A phenylalanine, set on a β-strand near a leucine, marked the site at which a nanobody was modelled against a DUF4286 domain-containing protein. Every structure described here was computed, and each effect on binding came from a calculated assessment of the interface rather than from experiment.

Target sequence: MIIYNVTINIDDSVHDKWVNWMKTKHIDDVLATGLFHKAKMIKVLVEEEMGGTTYSIQYFTDSKQKLEDYYTYHAPRLREEGARMFGDKMLAFRTELEVLDEFFTRKN

Starting nanobody sequence: QLQLVESGGGLVQAGGSLRLSCTASGSTYEMGWFRQGPGKEREFVAVIDRSGSVTYYVDSVKGRFTISRDNAKNTLYLQMNSLKSEDTAVYYCAAGSSLNILYIYWGKGTRVTVSS

Predicted starting complex, target first:
Amino acid sequence: MIIYNVTINIDDSVHDKWVNWMKTKHIDDVLATGLFHKAKMIKVLVEEEMGGTTYSIQYFTDSKQKLEDYYTYHAPRLREEGARMFGDKMLAFRTELEVLDEFFTRKN
Amino acid sequence: QLQLVESGGGLVQAGGSLRLSCTASGSTYEMGWFRQGPGKEREFVAVIDRSGSVTYYVDSVKGRFTISRDNAKNTLYLQMNSLKSEDTAVYYCAAGSSLNILYIYWGKGTRVTVSS
Repeated sequence: MIIYNVTINIDDSVHDKWVNWMKTKHIDDVLATGLFHKAKMIKVLVEEEMGGTTYSIQYFTDSKQKLEDYYTYHAPRLREEGARMFGDKMLAFRTELEVLDEFFTRKN
Repeated sequence: QLQLVESGGGLVQAGGSLRLSCTASGSTYEMGWFRQGPGKEREFVAVIDRSGSVTYYVDSVKGRFTISRDNAKNTLYLQMNSLKSEDTAVYYCAAGSSLNILYIYWGKGTRVTVSS
């Protein structure tokens, strides 16, 4: 299981517009590529020294090749759309993660 | 805790050049430059990926500014050419790090003043 994580700080002046666009359009557009089967939109609970609000958008895929296909065939246009709408008001940093295992509370 | 320390700011005449540096205390993945001019909101300037091969710039600096990095030194650079008075700002370094992938780490800024 591979997670494509996007950490985004969004300026207060466009915050509500950006949240609505993420929830109603952009995340669906990423999932519509067929390369990810799940997404989580996560608010990072910190006070940002430079302002804005920080979110993590995590996209889940079962192969590194699907993530490379996303970078090659889809990411340029999808990133350009966000840049056009939100430009200098949005910071995005990206990380790749691998889920190694999952652990649960023991009954005993 | 990741620390980011900017340097290289100063006073420069319009048309001149300046090189900013930002040294990180540990490993980073993507890094970028932001600026805030007098009485203005902060604005994105440039971002570079971990490898140094993928860069993005705001339109107002394309062709004049170049972002680069030296991963052996944990250092980010911004070469600023053909400077204009509107480039006057405090320039901030920002980075993502595996220390906490959900956090954005910010520097304290370095001042650039472009005079006519």

Residues were numbered sequentially along each chain, without an antibody scheme. The target's Phe93 and Leu91 formed a hydrophobic patch, with polar residues such as Thr7, Asn9 and Arg94 nearby. Each variant was compared with the reference, the best design so far, which was initially the starting nanobody.

The first step changed binder alanine 95 to arginine. The alanine had only grazed target Phe93. The mutation was predicted to be severely damaging, and the nanobody could no longer be placed reliably. A long, charged side chain probably could not be accommodated so near the hydrophobic patch.

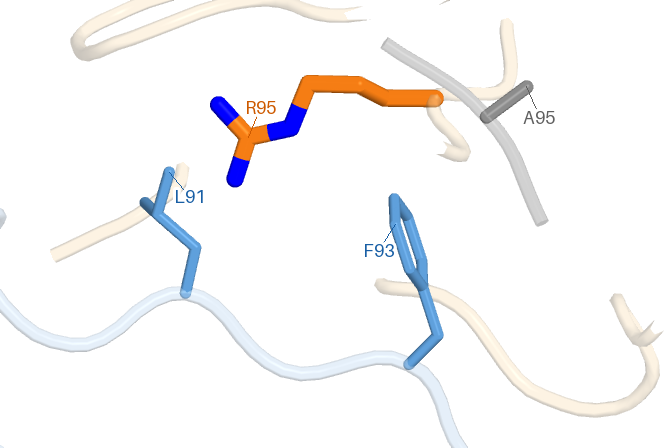
Alanine 95 (gray, the old side chain) to arginine (orange, the new), with target Leu91 and Phe93 (blue). In every panel, a dashed line is a polar contact in that particular model; the text follows the consensus of the predictions, so the two can differ.

The second step changed binder valine 47, which rested against target Phe93, to methionine. This variant scored below the reference and gave no dependable model of the complex. Compact, branched valine may have fitted the ring better than a longer, flexible chain.

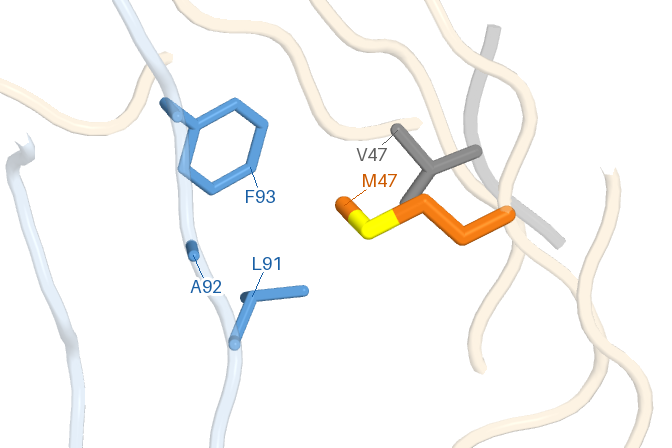
Valine 47 to methionine, with target Leu91, Ala92 and Phe93.

The third step took binder leucine 102, a neighbor of target Val44, to phenylalanine. The mutation was predicted to be tolerated, without benefit, and the reference stood. The ring kept Val44 and also reached target Ser56, but the added contact with a small polar residue apparently offered little.

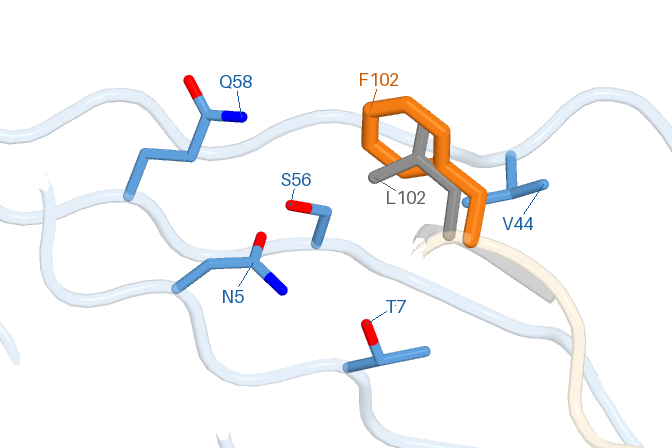
Leucine 102 to phenylalanine, with target residues including Val44 and Ser56.

The fourth step changed binder alanine 94, which touched target Phe93, to tyrosine. The variant scored about level with the reference and was set aside. Tyrosine lay against target Leu91 instead, while binder Ile104 lost that contact. Gains elsewhere, including a hydrogen bond from binder Glu41 to target Ser13, may have merely balanced the losses.

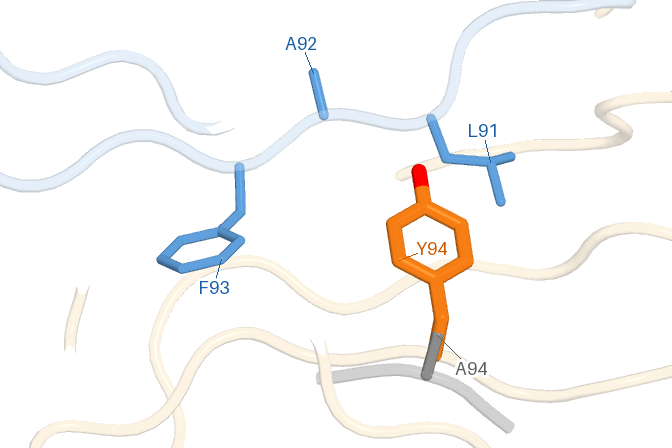
Alanine 94 to tyrosine, with target Leu91, Ala92 and Phe93.

The fifth step changed the same alanine 94, still against target Phe93, to valine. This mutation was predicted to stabilize the complex, and the variant became the reference. Valine touched both Leu91 and Phe93, suggesting that a small branched side chain bridged the patch well. Binder Arg42 also gained a salt bridge to target Asp11 and a hydrogen bond to the backbone of target Gly51, while binder Phe44 replaced Phe34 and Trp106 against target Leu91.

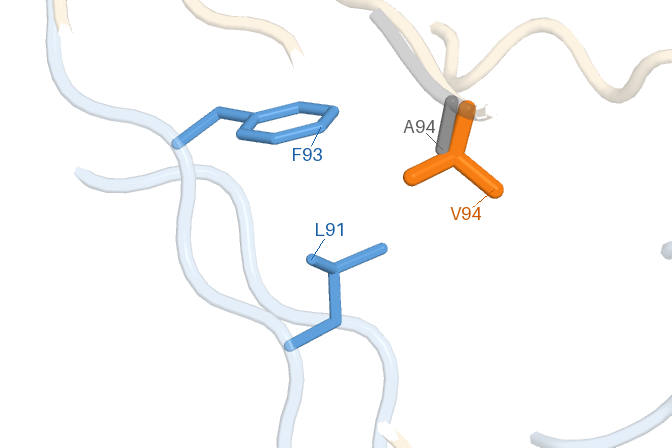
Alanine 94 to valine, with target Leu91 and Phe93.

The sixth step changed binder isoleucine 101 to arginine. The isoleucine had nestled among target Asn5, Thr95 and Leu97, its backbone hydrogen-bonded to target Thr7. By the model, the variant was far less likely to bind, and its orientation was uncertain. Arginine presumably sacrificed nonpolar packing and brought a poorly compensated charge against the strands.

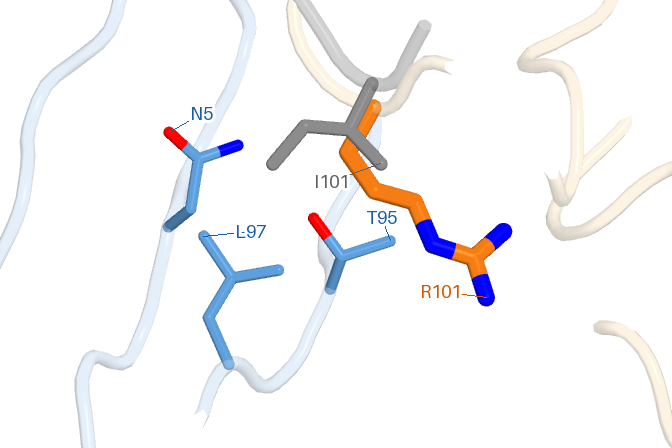
Isoleucine 101 to arginine, with target Asn5, Thr95 and Leu97.

The seventh step changed binder glutamate 30 to leucine. Glutamate had lain against target Phe93 and Arg94 and hydrogen-bonded to the Arg94 backbone. The variant scored far below the reference, with no convincing docked arrangement. A leucine side chain cannot form that hydrogen bond, which probably mattered more than added hydrophobic surface.

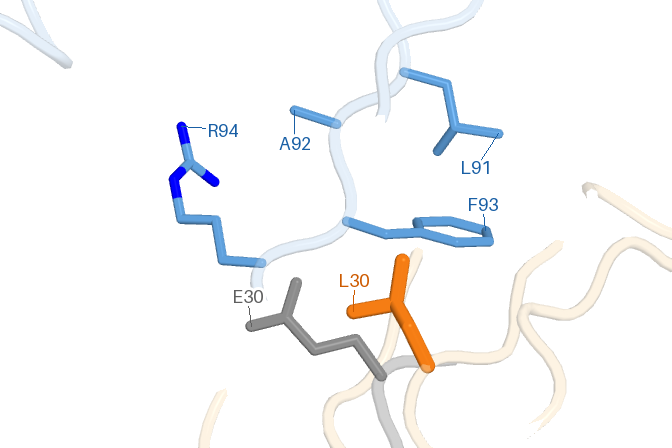
Glutamate 30 to leucine, with the target strand from Leu91 to Arg94.

The eighth step changed binder isoleucine 101, packed against target Asn5, Thr95 and Leu97, to leucine. The exchange was predicted to be tolerated but gave no advantage, so isoleucine stayed. Leucine lost Asn5 and Thr95 yet retained Leu97 and the backbone hydrogen bond to target Thr7, which apparently sufficed.

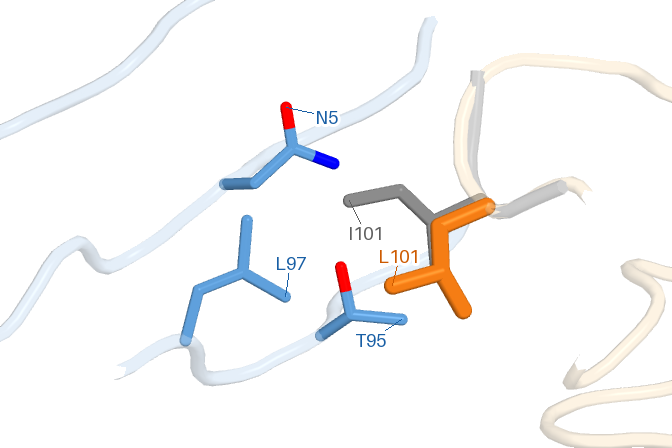
Isoleucine 101 to leucine, with target Asn5, Thr95 and Leu97.

The ninth step changed binder isoleucine 104 to arginine. The isoleucine had spanned target Thr7, Asn9, Leu91 and Phe93. The mutation was predicted to destabilize the complex greatly, and no trustworthy binding geometry emerged. Burying a charge in the middle of the site was the likely cost.

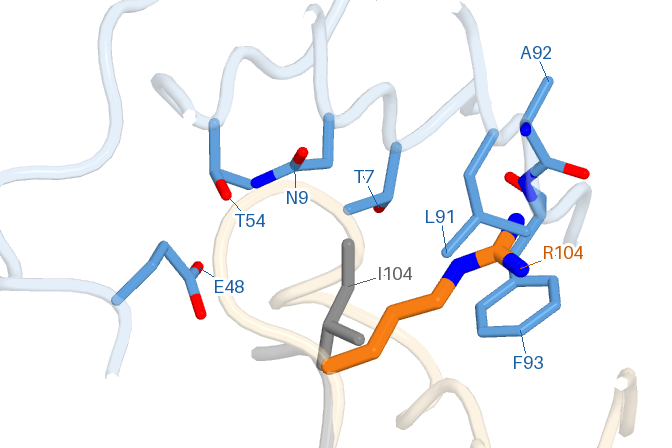
Isoleucine 104 to arginine, overlaid on the reference pose, with target residues including Thr7, Asn9, Leu91 and Phe93.

The tenth step changed binder serine 98, which had no consistent contact with the target, to tyrosine. The mutation was predicted to be strongly advantageous and joined Val94 in the reference. The tyrosine only brushed target Thr95, while binder Ile104 gained a contact with target Thr54. These modest changes did not explain so large an effect, although the ring might have influenced the shape of its own loop.

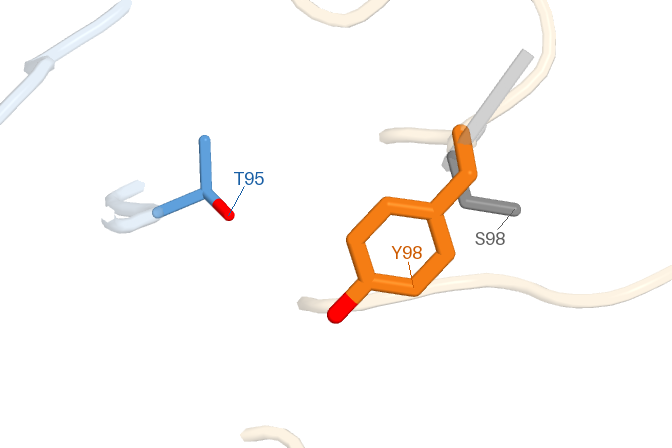
Serine 98 to tyrosine, with target Thr95.

The eleventh step took binder valine 94, lying across target Leu91 and Phe93, to isoleucine. The variant scored below the reference, and valine was retained. Isoleucine touched the same residues, but binder Ile104 lost target Thr54. Together with the alanine and tyrosine results, this suggested that exact shape mattered more here than bulk.

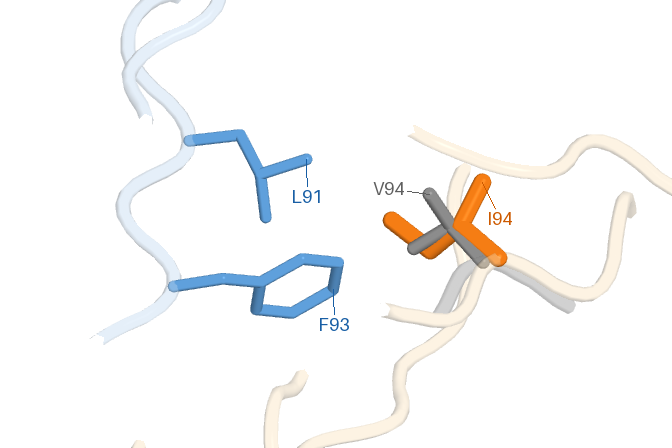
Valine 94 to isoleucine, with target Leu91 and Phe93.

The twelfth step changed binder tyrosine 56, which leaned on Ala83 in a target helix, to arginine. The model made this variant much less likely to bind. Arginine only skimmed target Gly87 and Met90, and packing elsewhere shifted, with binder Glu30, Phe34 and Glu43 losing their respective packing against target Arg94, Met50 and Asp88. Loss of the aromatic surface, perhaps with repulsion from target Arg79, was a plausible cause.

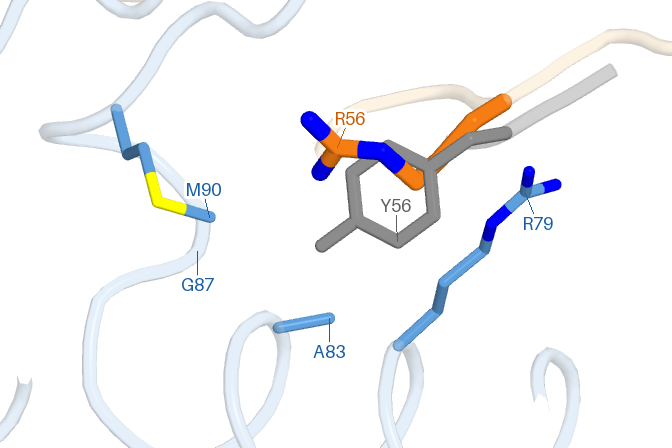
Tyrosine 56 to arginine, with target Arg79, Ala83, Gly87 and Met90.

The thirteenth step again changed binder isoleucine 104 to arginine, now in the Tyr98 reference, where isoleucine touched target Thr54 as well as Thr7, Asn9, Leu91 and Phe93. The mutation was once more predicted to be highly damaging and left the binding mode unresolved. Tyr98 evidently could not offset a charge at this position.

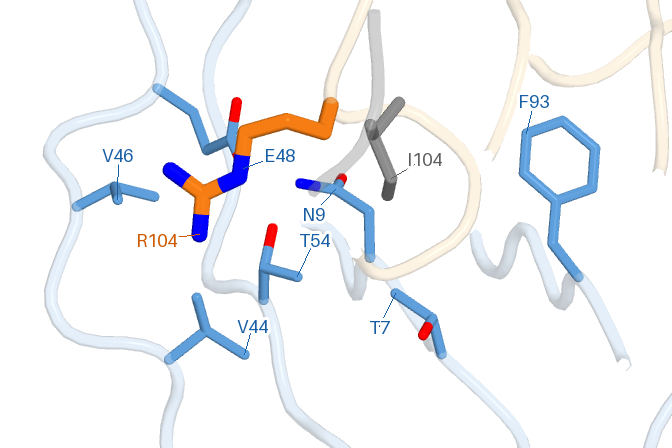
Isoleucine 104 to arginine, overlaid on the reference pose, with target residues including Thr7, Asn9, Thr54 and Phe93.

The fourteenth step changed binder isoleucine 101 to leucine in that same reference, where isoleucine still met target Asn5, Thr95 and Leu97. This time the mutation was predicted to destabilize the complex. Leucine kept only Leu97, and the backbone hydrogen bond to target Thr7 disappeared. That bond had survived the earlier, neutral exchange, so its loss may explain the difference.

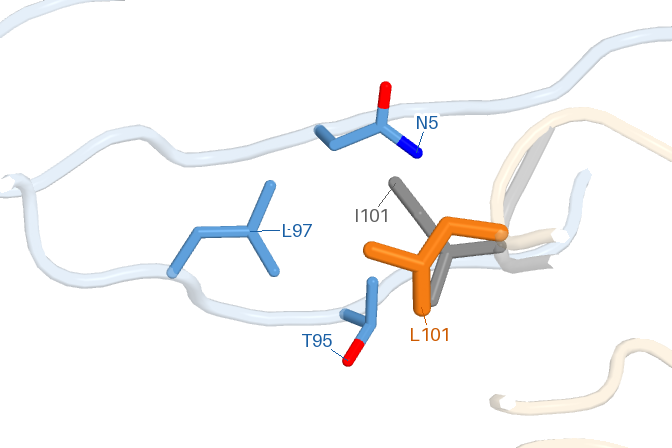
Isoleucine 101 to leucine, with target Asn5, Thr95 and Leu97.

The fifteenth step changed binder isoleucine 104, with its contacts reaching from target Thr54 to Phe93, to alanine. The variant scored far below the reference and could not be positioned with confidence. Since alanine added neither charge nor bulk, the isoleucine's own packing appeared to be needed.

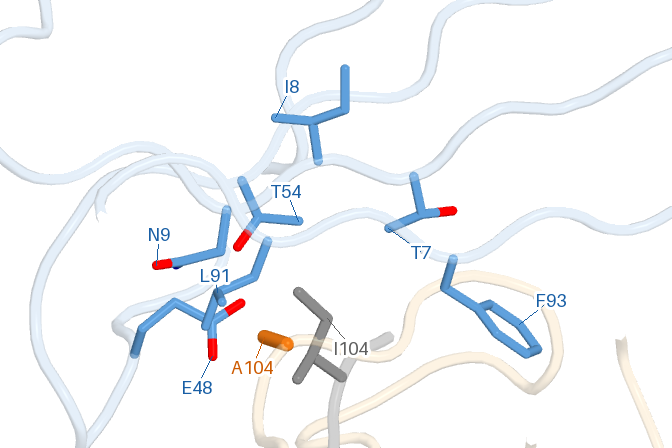
Isoleucine 104 to alanine, with target residues including Thr7, Asn9, Thr54, Leu91 and Phe93.

The sixteenth step changed binder tyrosine 56, still against target Ala83, to tryptophan. The mutation was predicted to be advantageous and was kept. Tryptophan held Ala83 and extended to target Gly87, while binder Phe44 gained target Asn9. The broader ring probably covered these small helix and loop residues more fully than tyrosine or the slender arginine could.

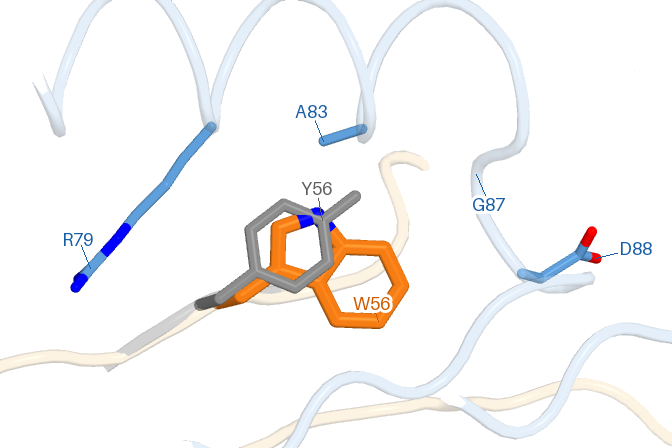
Tyrosine 56 to tryptophan, with target Arg79, Ala83, Gly87 and Asp88.

The best design of the series combined tyrosine 56 to tryptophan, alanine 94 to valine and serine 98 to tyrosine. It scored far above the starting nanobody, and its interface was predicted with confidence.

Final nanobody sequence: QLQLVESGGGLVQAGGSLRLSCTASGSTYEMGWFRQGPGKEREFVAVIDRSGSVTWYVDSVKGRFTISRDNAKNTLYLQMNSLKSEDTAVYYCVAGSYLNILYIYWGKGTRVTVSS

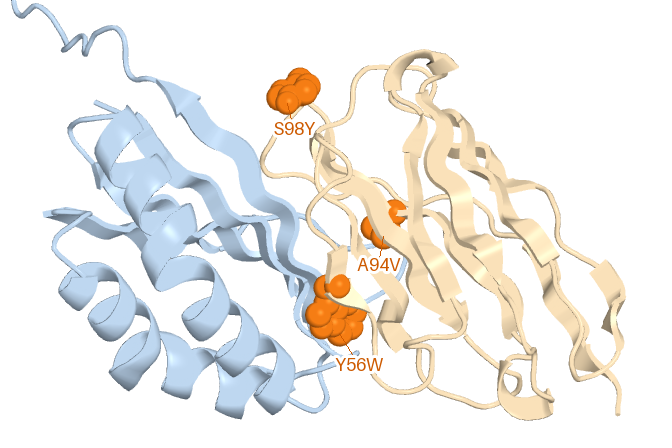
The final complex, with the target pale blue, the nanobody pale orange and the side chains that differ from the start as orange spheres.

Overall, the predictions favored a binder that laid branched hydrophobic side chains across the target's strands: Val47 and Val94 on the patch around target Phe93, Ile104 among target Thr7, Asn9, Thr54 and Leu91, and Ile101 beside target Leu97. They favored aromatic residues at binder positions 56 and 98, with tryptophan covering target Ala83 and Gly87 and tyrosine helping for less evident reasons. Hydrogen bonds from binder Glu30 to the target Arg94 backbone, and from the binder Ile101 backbone to target Thr7, appeared worth preserving. Binder Arg42, Phe44 and Trp106 also contributed modelled contacts but were never varied. The predictions disfavored arginine at binder positions 56, 95, 101 and 104, leucine at 30 and alanine at 104. Even conservative changes, such as methionine at 47, isoleucine at 94 or, alongside Tyr98, leucine at 101, were expected to weaken binding, so hydrophobic side chains had to match this surface in shape as well as chemistry.